Tuning a minibinder for a Tessaracoccus oxidoreductase

The target is an NADP-dependent oxidoreductase domain-containing protein from Tessaracoccus flavescens, possibly just one domain of it: MHSPDPETPIEDTLAALTELVGEGKVRYIGHSNFTPEQAVEAAEVATRDGYESFISTQNEYSLVSREFEVTMQPVAIEYGLGVFPYFPLANGLLTGKYTREGGGEGRLRTLKPALLADTDWDQLEAYQRICDEAGHSMLDVTFQWLLAQPNISSVIAGATRPEQVARNAQAGSAEVPRDVLVAVDDLFAR

The starting design is a 63-residue minibinder: MEVVKDEDGRMFLYIRNSKGEIQVYELEKIMDGVYLVDVELDDVHLPLTVIVFPDGDIMVFVN

The binder's last strand, residues 57 to 62, pairs through backbone hydrogen bonds with the target's K25 to S32 stretch. Nearby binder side chains rest against a target helix spanning D12 to E23. Every structure and binding outcome here is computed rather than measured. Below, residues belong to the binder unless marked as the target's.

N63, at the binder's tail, touches target H2 and S3 and hydrogen-bonds to target S32. Does N63→D raise predicted binding?

Prediction: It does, and this mutant becomes the current lead. D63 keeps only target H2, which P47 now also touches. These contacts don't readily explain the gain.

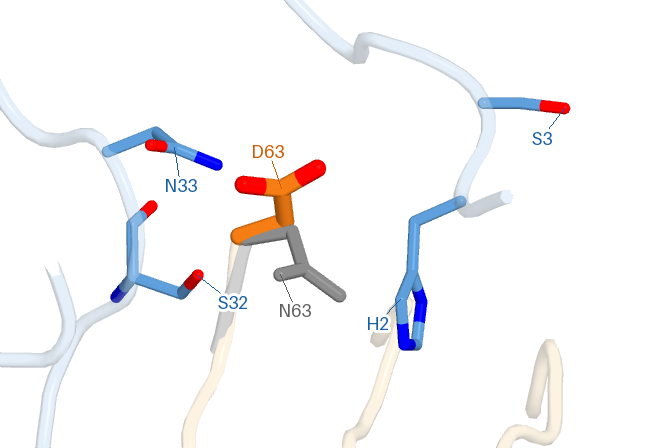
N63→D beside target H2, S3, S32 and N33, with the old side chain gray, the new one orange and target residues blue. Each close-up shows one of several predicted models, with close polar atoms joined by dashes; only those that persist from model to model count as bonds in the text.

The strand residue L48 grazes target H2 and L17. Would L48→S be a step backward?

Prediction: Yes, binding worsens. S48 gains a backbone hydrogen bond with target H2, and T49 bonds to target Q58, but V60 loses target I29. Removing a hydrophobic side chain may cost more than these polar contacts repay.

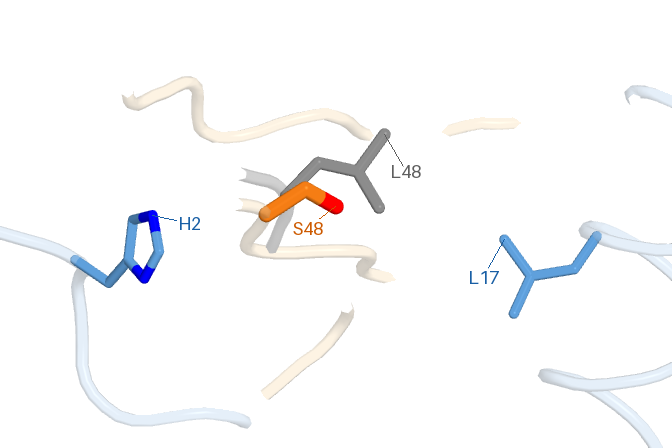
L48→S beside target H2 and L17.

On neighbouring strands, V37 brushes target H2 and H45 rests against target D5. Does V37→I/H45→S damage modelled binding?

Prediction: It does; binding suffers. Neither new residue holds a steady target contact. Serine may be too short to reach target D5, though either mutation could be responsible.

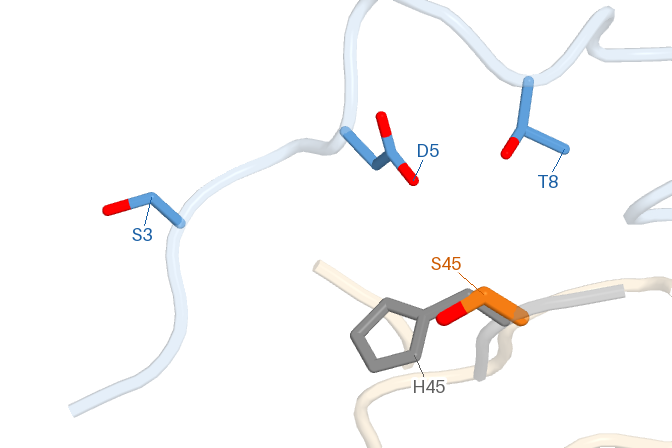
H45→S beside target S3, D5 and T8.

In the pairing strand, I58 lies against target V26 and bonds backbone to backbone with target R27. What's the verdict on I58→T?

Prediction: Unfavourable, with much weaker binding. T58 trades those contacts for a hydrogen bond to the backbone of target K25, and D57 stops packing against target R27. A small polar side chain probably covers the target valine poorly, loosening the pairing.

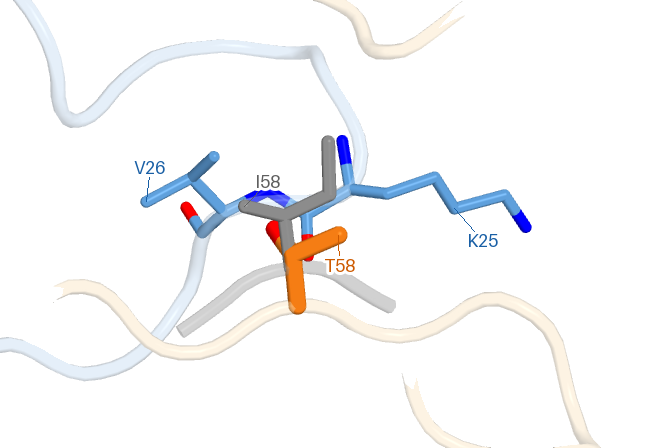
I58→T beside target K25 and V26.

The strand residue L36 touches target H2, while F61 sits among target G30, H31, S56, T57, Q58 and F84. How does L36→F/F61→Y change predicted affinity?

Prediction: It probably rises, and both mutations join the current lead. Y61 keeps the ring's contacts and adds a hydrogen bond to target S56. F36 has no steady target contact, and I51 replaces M59 against target F84. The new bond is a tempting explanation, but this mutant cannot separate the two changes.

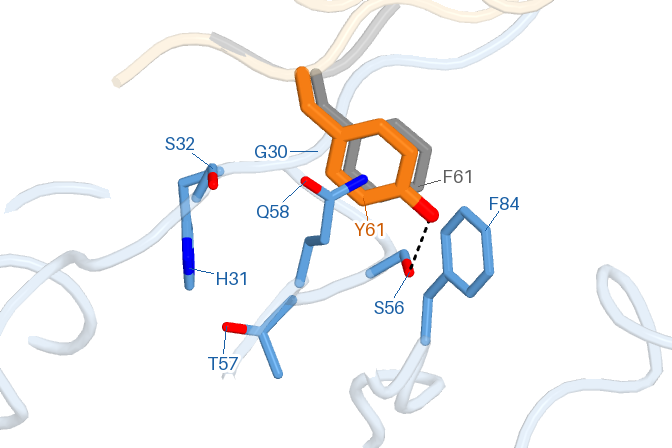
F61→Y among target G30, H31, S56, Q58 and F84.

I58 and V60 pair with the target strand and both touch target V26, while D63, in this lead's model, hydrogen-bonds to target S32. Does I58→L/V60→L/D63→S raise computed binding?

Prediction: It does, and all three are carried forward. Both leucines preserve the backbone pairing and the contact with target V26. S63 only skims the surface, and F53 now meets target Y28. The hydrophobic side chains may fit together better, but no single mutation can take the credit.

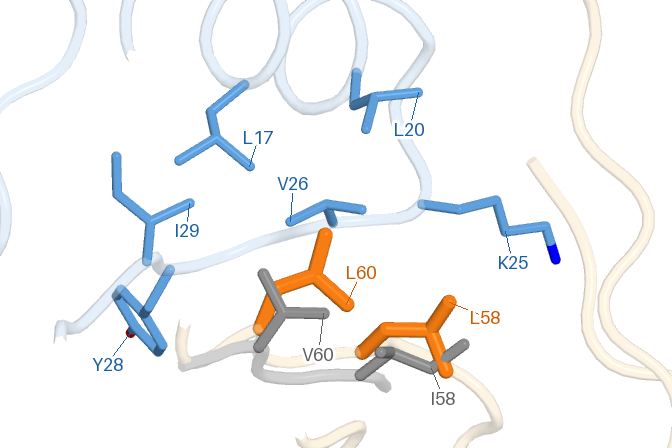
I58→L/V60→L beside target L17, L20, K25, V26, Y28 and I29.

The strand residue L41 lightly touches target L20, and S63 skims target P4, S32 and F34. Would L41→V/S63→R set this binder back?

Prediction: Yes, binding weakens. V41 settles against target A16 and L20, and R63 hydrogen-bonds to target H2. However, Y61 loses target F84 and D42 approaches the like-charged target E19, which may outweigh those gains.

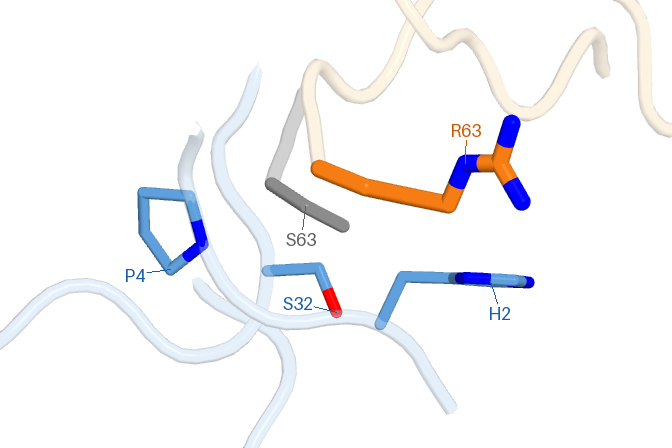
S63→R beside target H2, P4 and S32.

Midway along the pairing strand, L60 touches target V26 and bonds to the backbones of target Y28 and G30. Does L60→R harm predicted binding?

Prediction: It does, severely. The mutant cannot be placed reliably on the target, so its contacts are unknown. Burying a long, charged side chain on this hydrophobic surface is the likely problem.

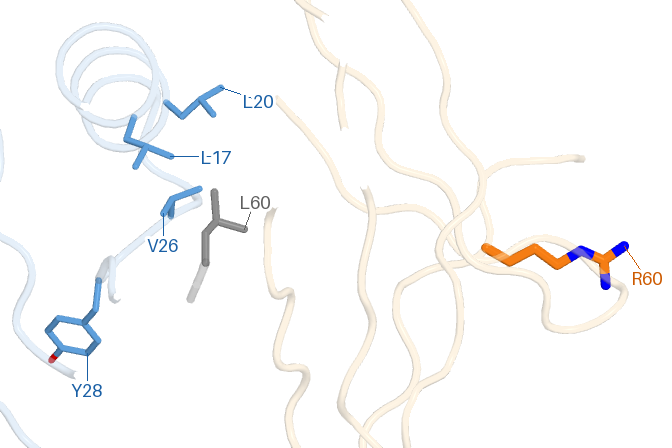
L60→R laid onto the earlier design's pose, beside target L17, L20, V26 and Y28.

On separate strands, R16 grazes target E23, V44 touches target D12, and L58 covers target V26 while pairing with target K25 and R27. What's the verdict on R16→Y/V44→M/L58→D?

Prediction: Strongly unfavourable, with far weaker binding. No dependable bound arrangement emerges. Aspartate at 58 is the natural suspect, given how polar threonine fares there, but the other mutations may contribute.

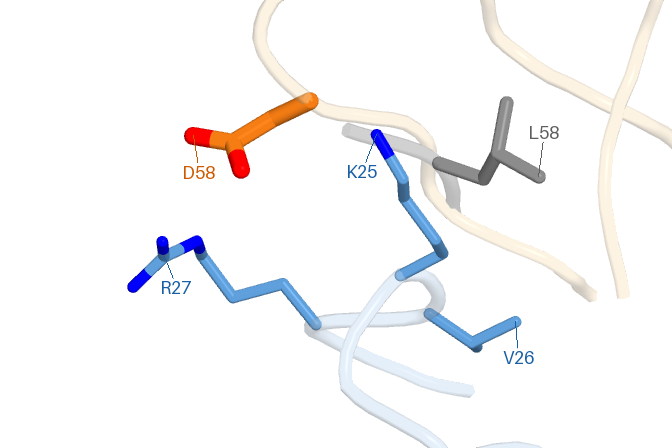
L58→D laid onto the earlier design's pose, beside target K25, V26 and R27.

H45 hydrogen-bonds to target D5, D57 forms a salt bridge with target R27, and L58 lies against target V26. How does H45→K/D57→E/L58→W change expected affinity?

Prediction: It probably falls sharply. K45 only brushes target D5 and T8, and E57 loses the salt bridge. W58 touches target K25 and V26, but its backbone pairing disappears, as does the bond from L60 to target Y28. Tryptophan's bulk may pry the strands apart, although its effect isn't isolated.

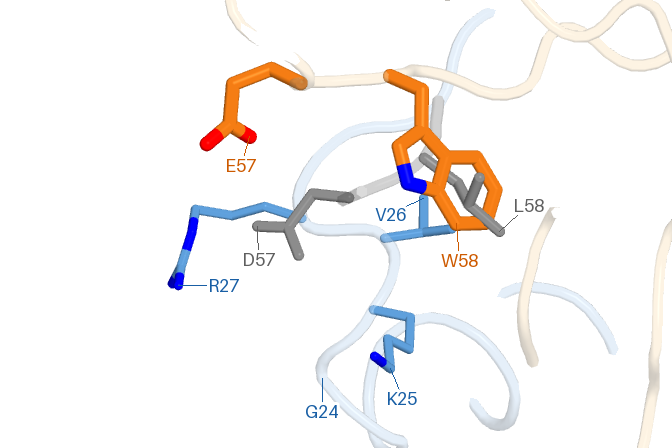
D57→E/L58→W beside target G24, K25, V26 and R27.

The N-terminal M1 nestles against target L20 and V26 and makes a backbone hydrogen bond with target E23. Does M1→K raise modelled binding?

Prediction: It doesn't; it lowers it greatly. K1 loses all those contacts and merely grazes target K25, while D42 nears target E19. Lysine is as flexible as methionine, but its charge probably suits this hydrophobic patch poorly.

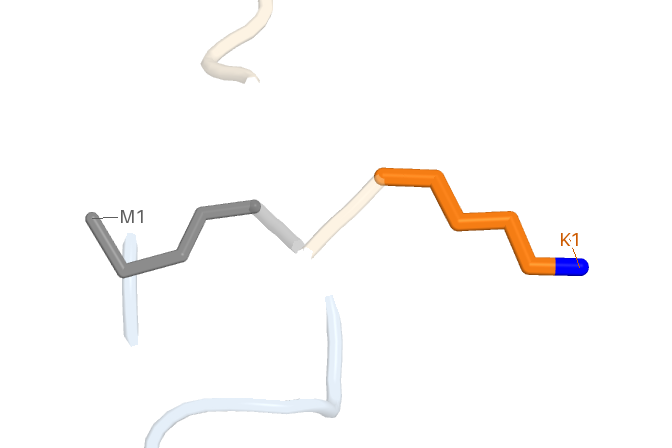
M1→K with the old binder laid onto the new pose and no target residue close enough to draw.

D57 opens the pairing strand with its salt bridge to target R27. Would D57→N be a step backward?

Prediction: No, more like standing still, and the current lead stays. Neutral N57 makes only glancing contact with target G24, K25 and R27. The salt bridge apparently adds little, perhaps because water competes for both charges.

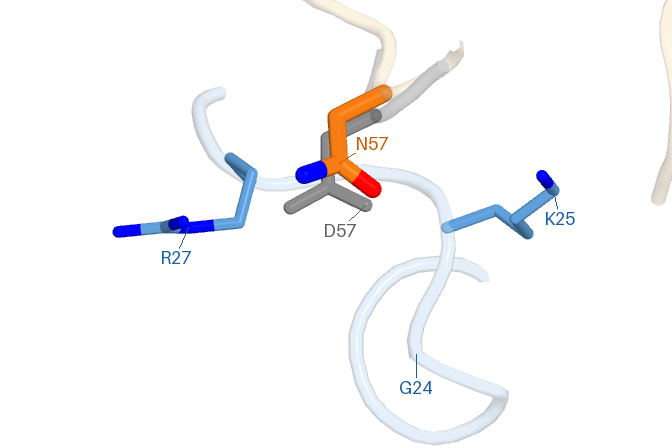
D57→N beside target G24, K25 and R27.

Along the target helix, R16 just reaches target E23 and V44 rests on target D12. Does R16→H/V44→L damage predicted binding?

Prediction: It doesn't; binding is about level, and neither mutation is kept. H16 has no steady target contact, while L44 keeps target D12 and adds target T8. Both positions seem to allow some variation.

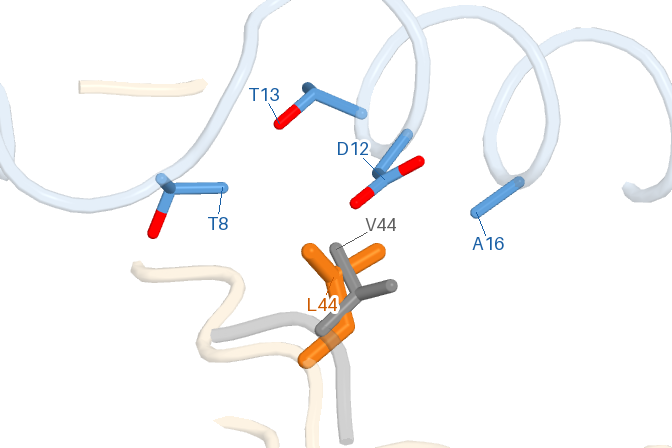
V44→L beside target T8, D12, T13 and A16.

The loop residue D32 has no steady target partner, L41 grazes target L20, and V44 touches target D12. What's the verdict on D32→I/L41→V/V44→P?

Prediction: Unfavourable, with a large loss of binding. I32 reaches target V165 and P44 touches target T8, D12 and A16, but V41 makes no lasting contact. M1 loses target E23 and V26, and F53 loses target Y28. Proline, which lacks a backbone NH, may distort its strand, though L41→V also appears in an earlier setback.

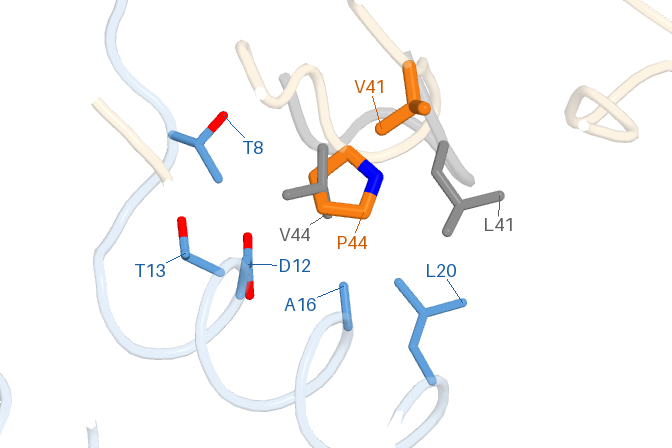
L41→V/V44→P beside target T8, D12, T13, A16 and L20.

In the current lead, D32 still holds no steady contact with the target. How does D32→N change computed affinity?

Prediction: It probably stays about the same, so D32 remains. N32 finds no partner either, suggesting that this loop's charge matters little.

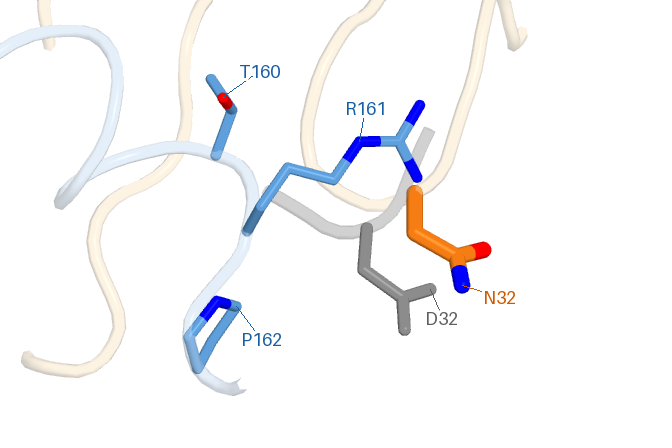
D32→N near target T160, R161 and P162.

R16 brushes target E23, while Y61 fills its pocket and hydrogen-bonds to target S56. Does R16→K/Y61→F raise predicted binding?

Prediction: It doesn't; binding is flat, and the current lead stands. K16 still brushes target E23. F61 keeps the ring's packing without the hydrogen bond, and M59 regains target F84. The hydroxyl looks dispensable, at least alongside K16.

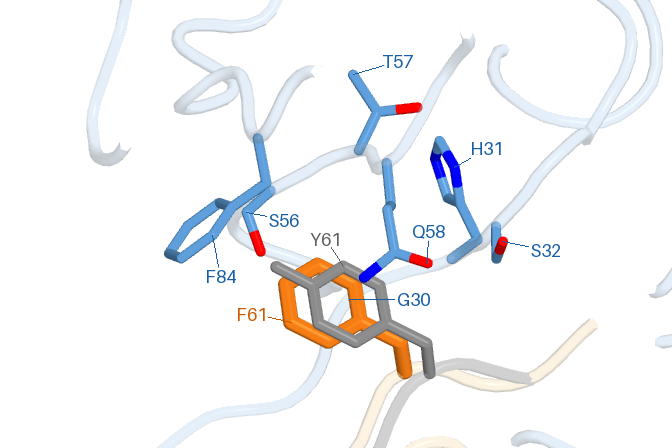
Y61→F among target G30, H31, S56, Q58 and F84.

L58 covers target V26 and pairs with target K25 and R27. Would returning to isoleucine, L58→I, be a step backward?

Prediction: No, binding holds about steady, and L58 stays. I58 makes the same contacts, although F53 loses target Y28. The two isomers seem interchangeable here, so the earlier triple mutant's gain more likely comes from V60→L, D63→S or both.

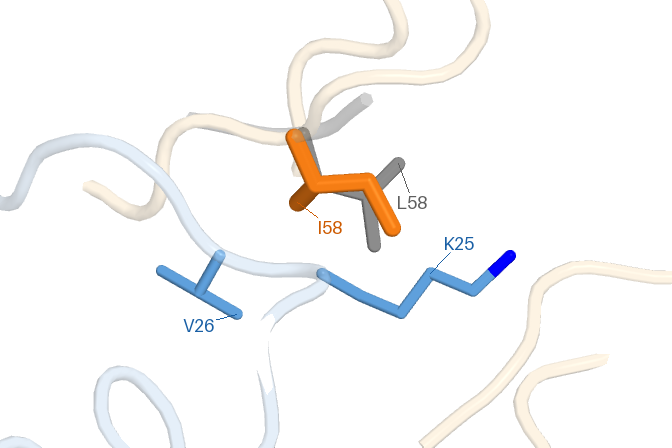
L58→I beside target K25 and V26.

The best design overall carries L36→F/I58→L/V60→L/F61→Y/N63→S. It is predicted to bind far better than the start, with a confidently modelled interface.

Its sequence is: MEVVKDEDGRMFLYIRNSKGEIQVYELEKIMDGVYFVDVELDDVHLPLTVIVFPDGDLMLYVS

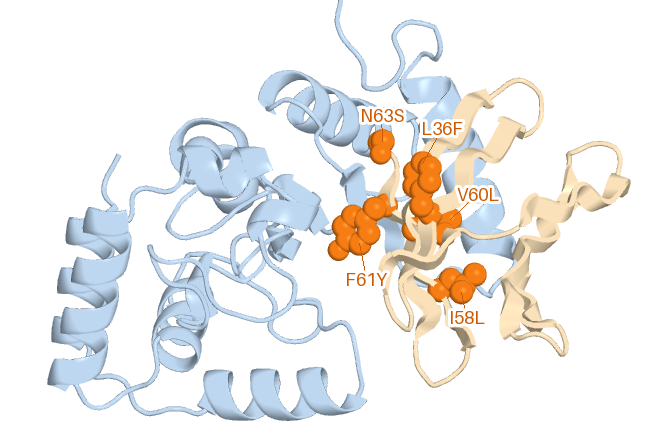
The final complex, with the target pale blue, the binder pale orange and side chains that differ from the start as orange spheres.

For this target, the predictions favor a binder strand whose positions 58, 60 and 62 pair with the target backbone from K25 to S32 and carry moderately sized aliphatic side chains. That means leucine or isoleucine at 58 and leucine at 60, both against target V26. V62, never varied, sits against target T13, L17, F34 and F54. Either phenylalanine or tyrosine suits position 61, in the pocket by target H31 and F84.

Around that strand, the predictions favor methionine at 1 against target L20 and V26, leucine over serine at 48 and, less certainly, histidine at 45 near target D5. The negative charges at 32 and 57 appear optional. The clearest things to avoid are a positively charged side chain at 1 or 60 and a polar one at 58. Tryptophan at 58, proline at 44 and valine at 41 also look risky, though each appears only alongside other mutations.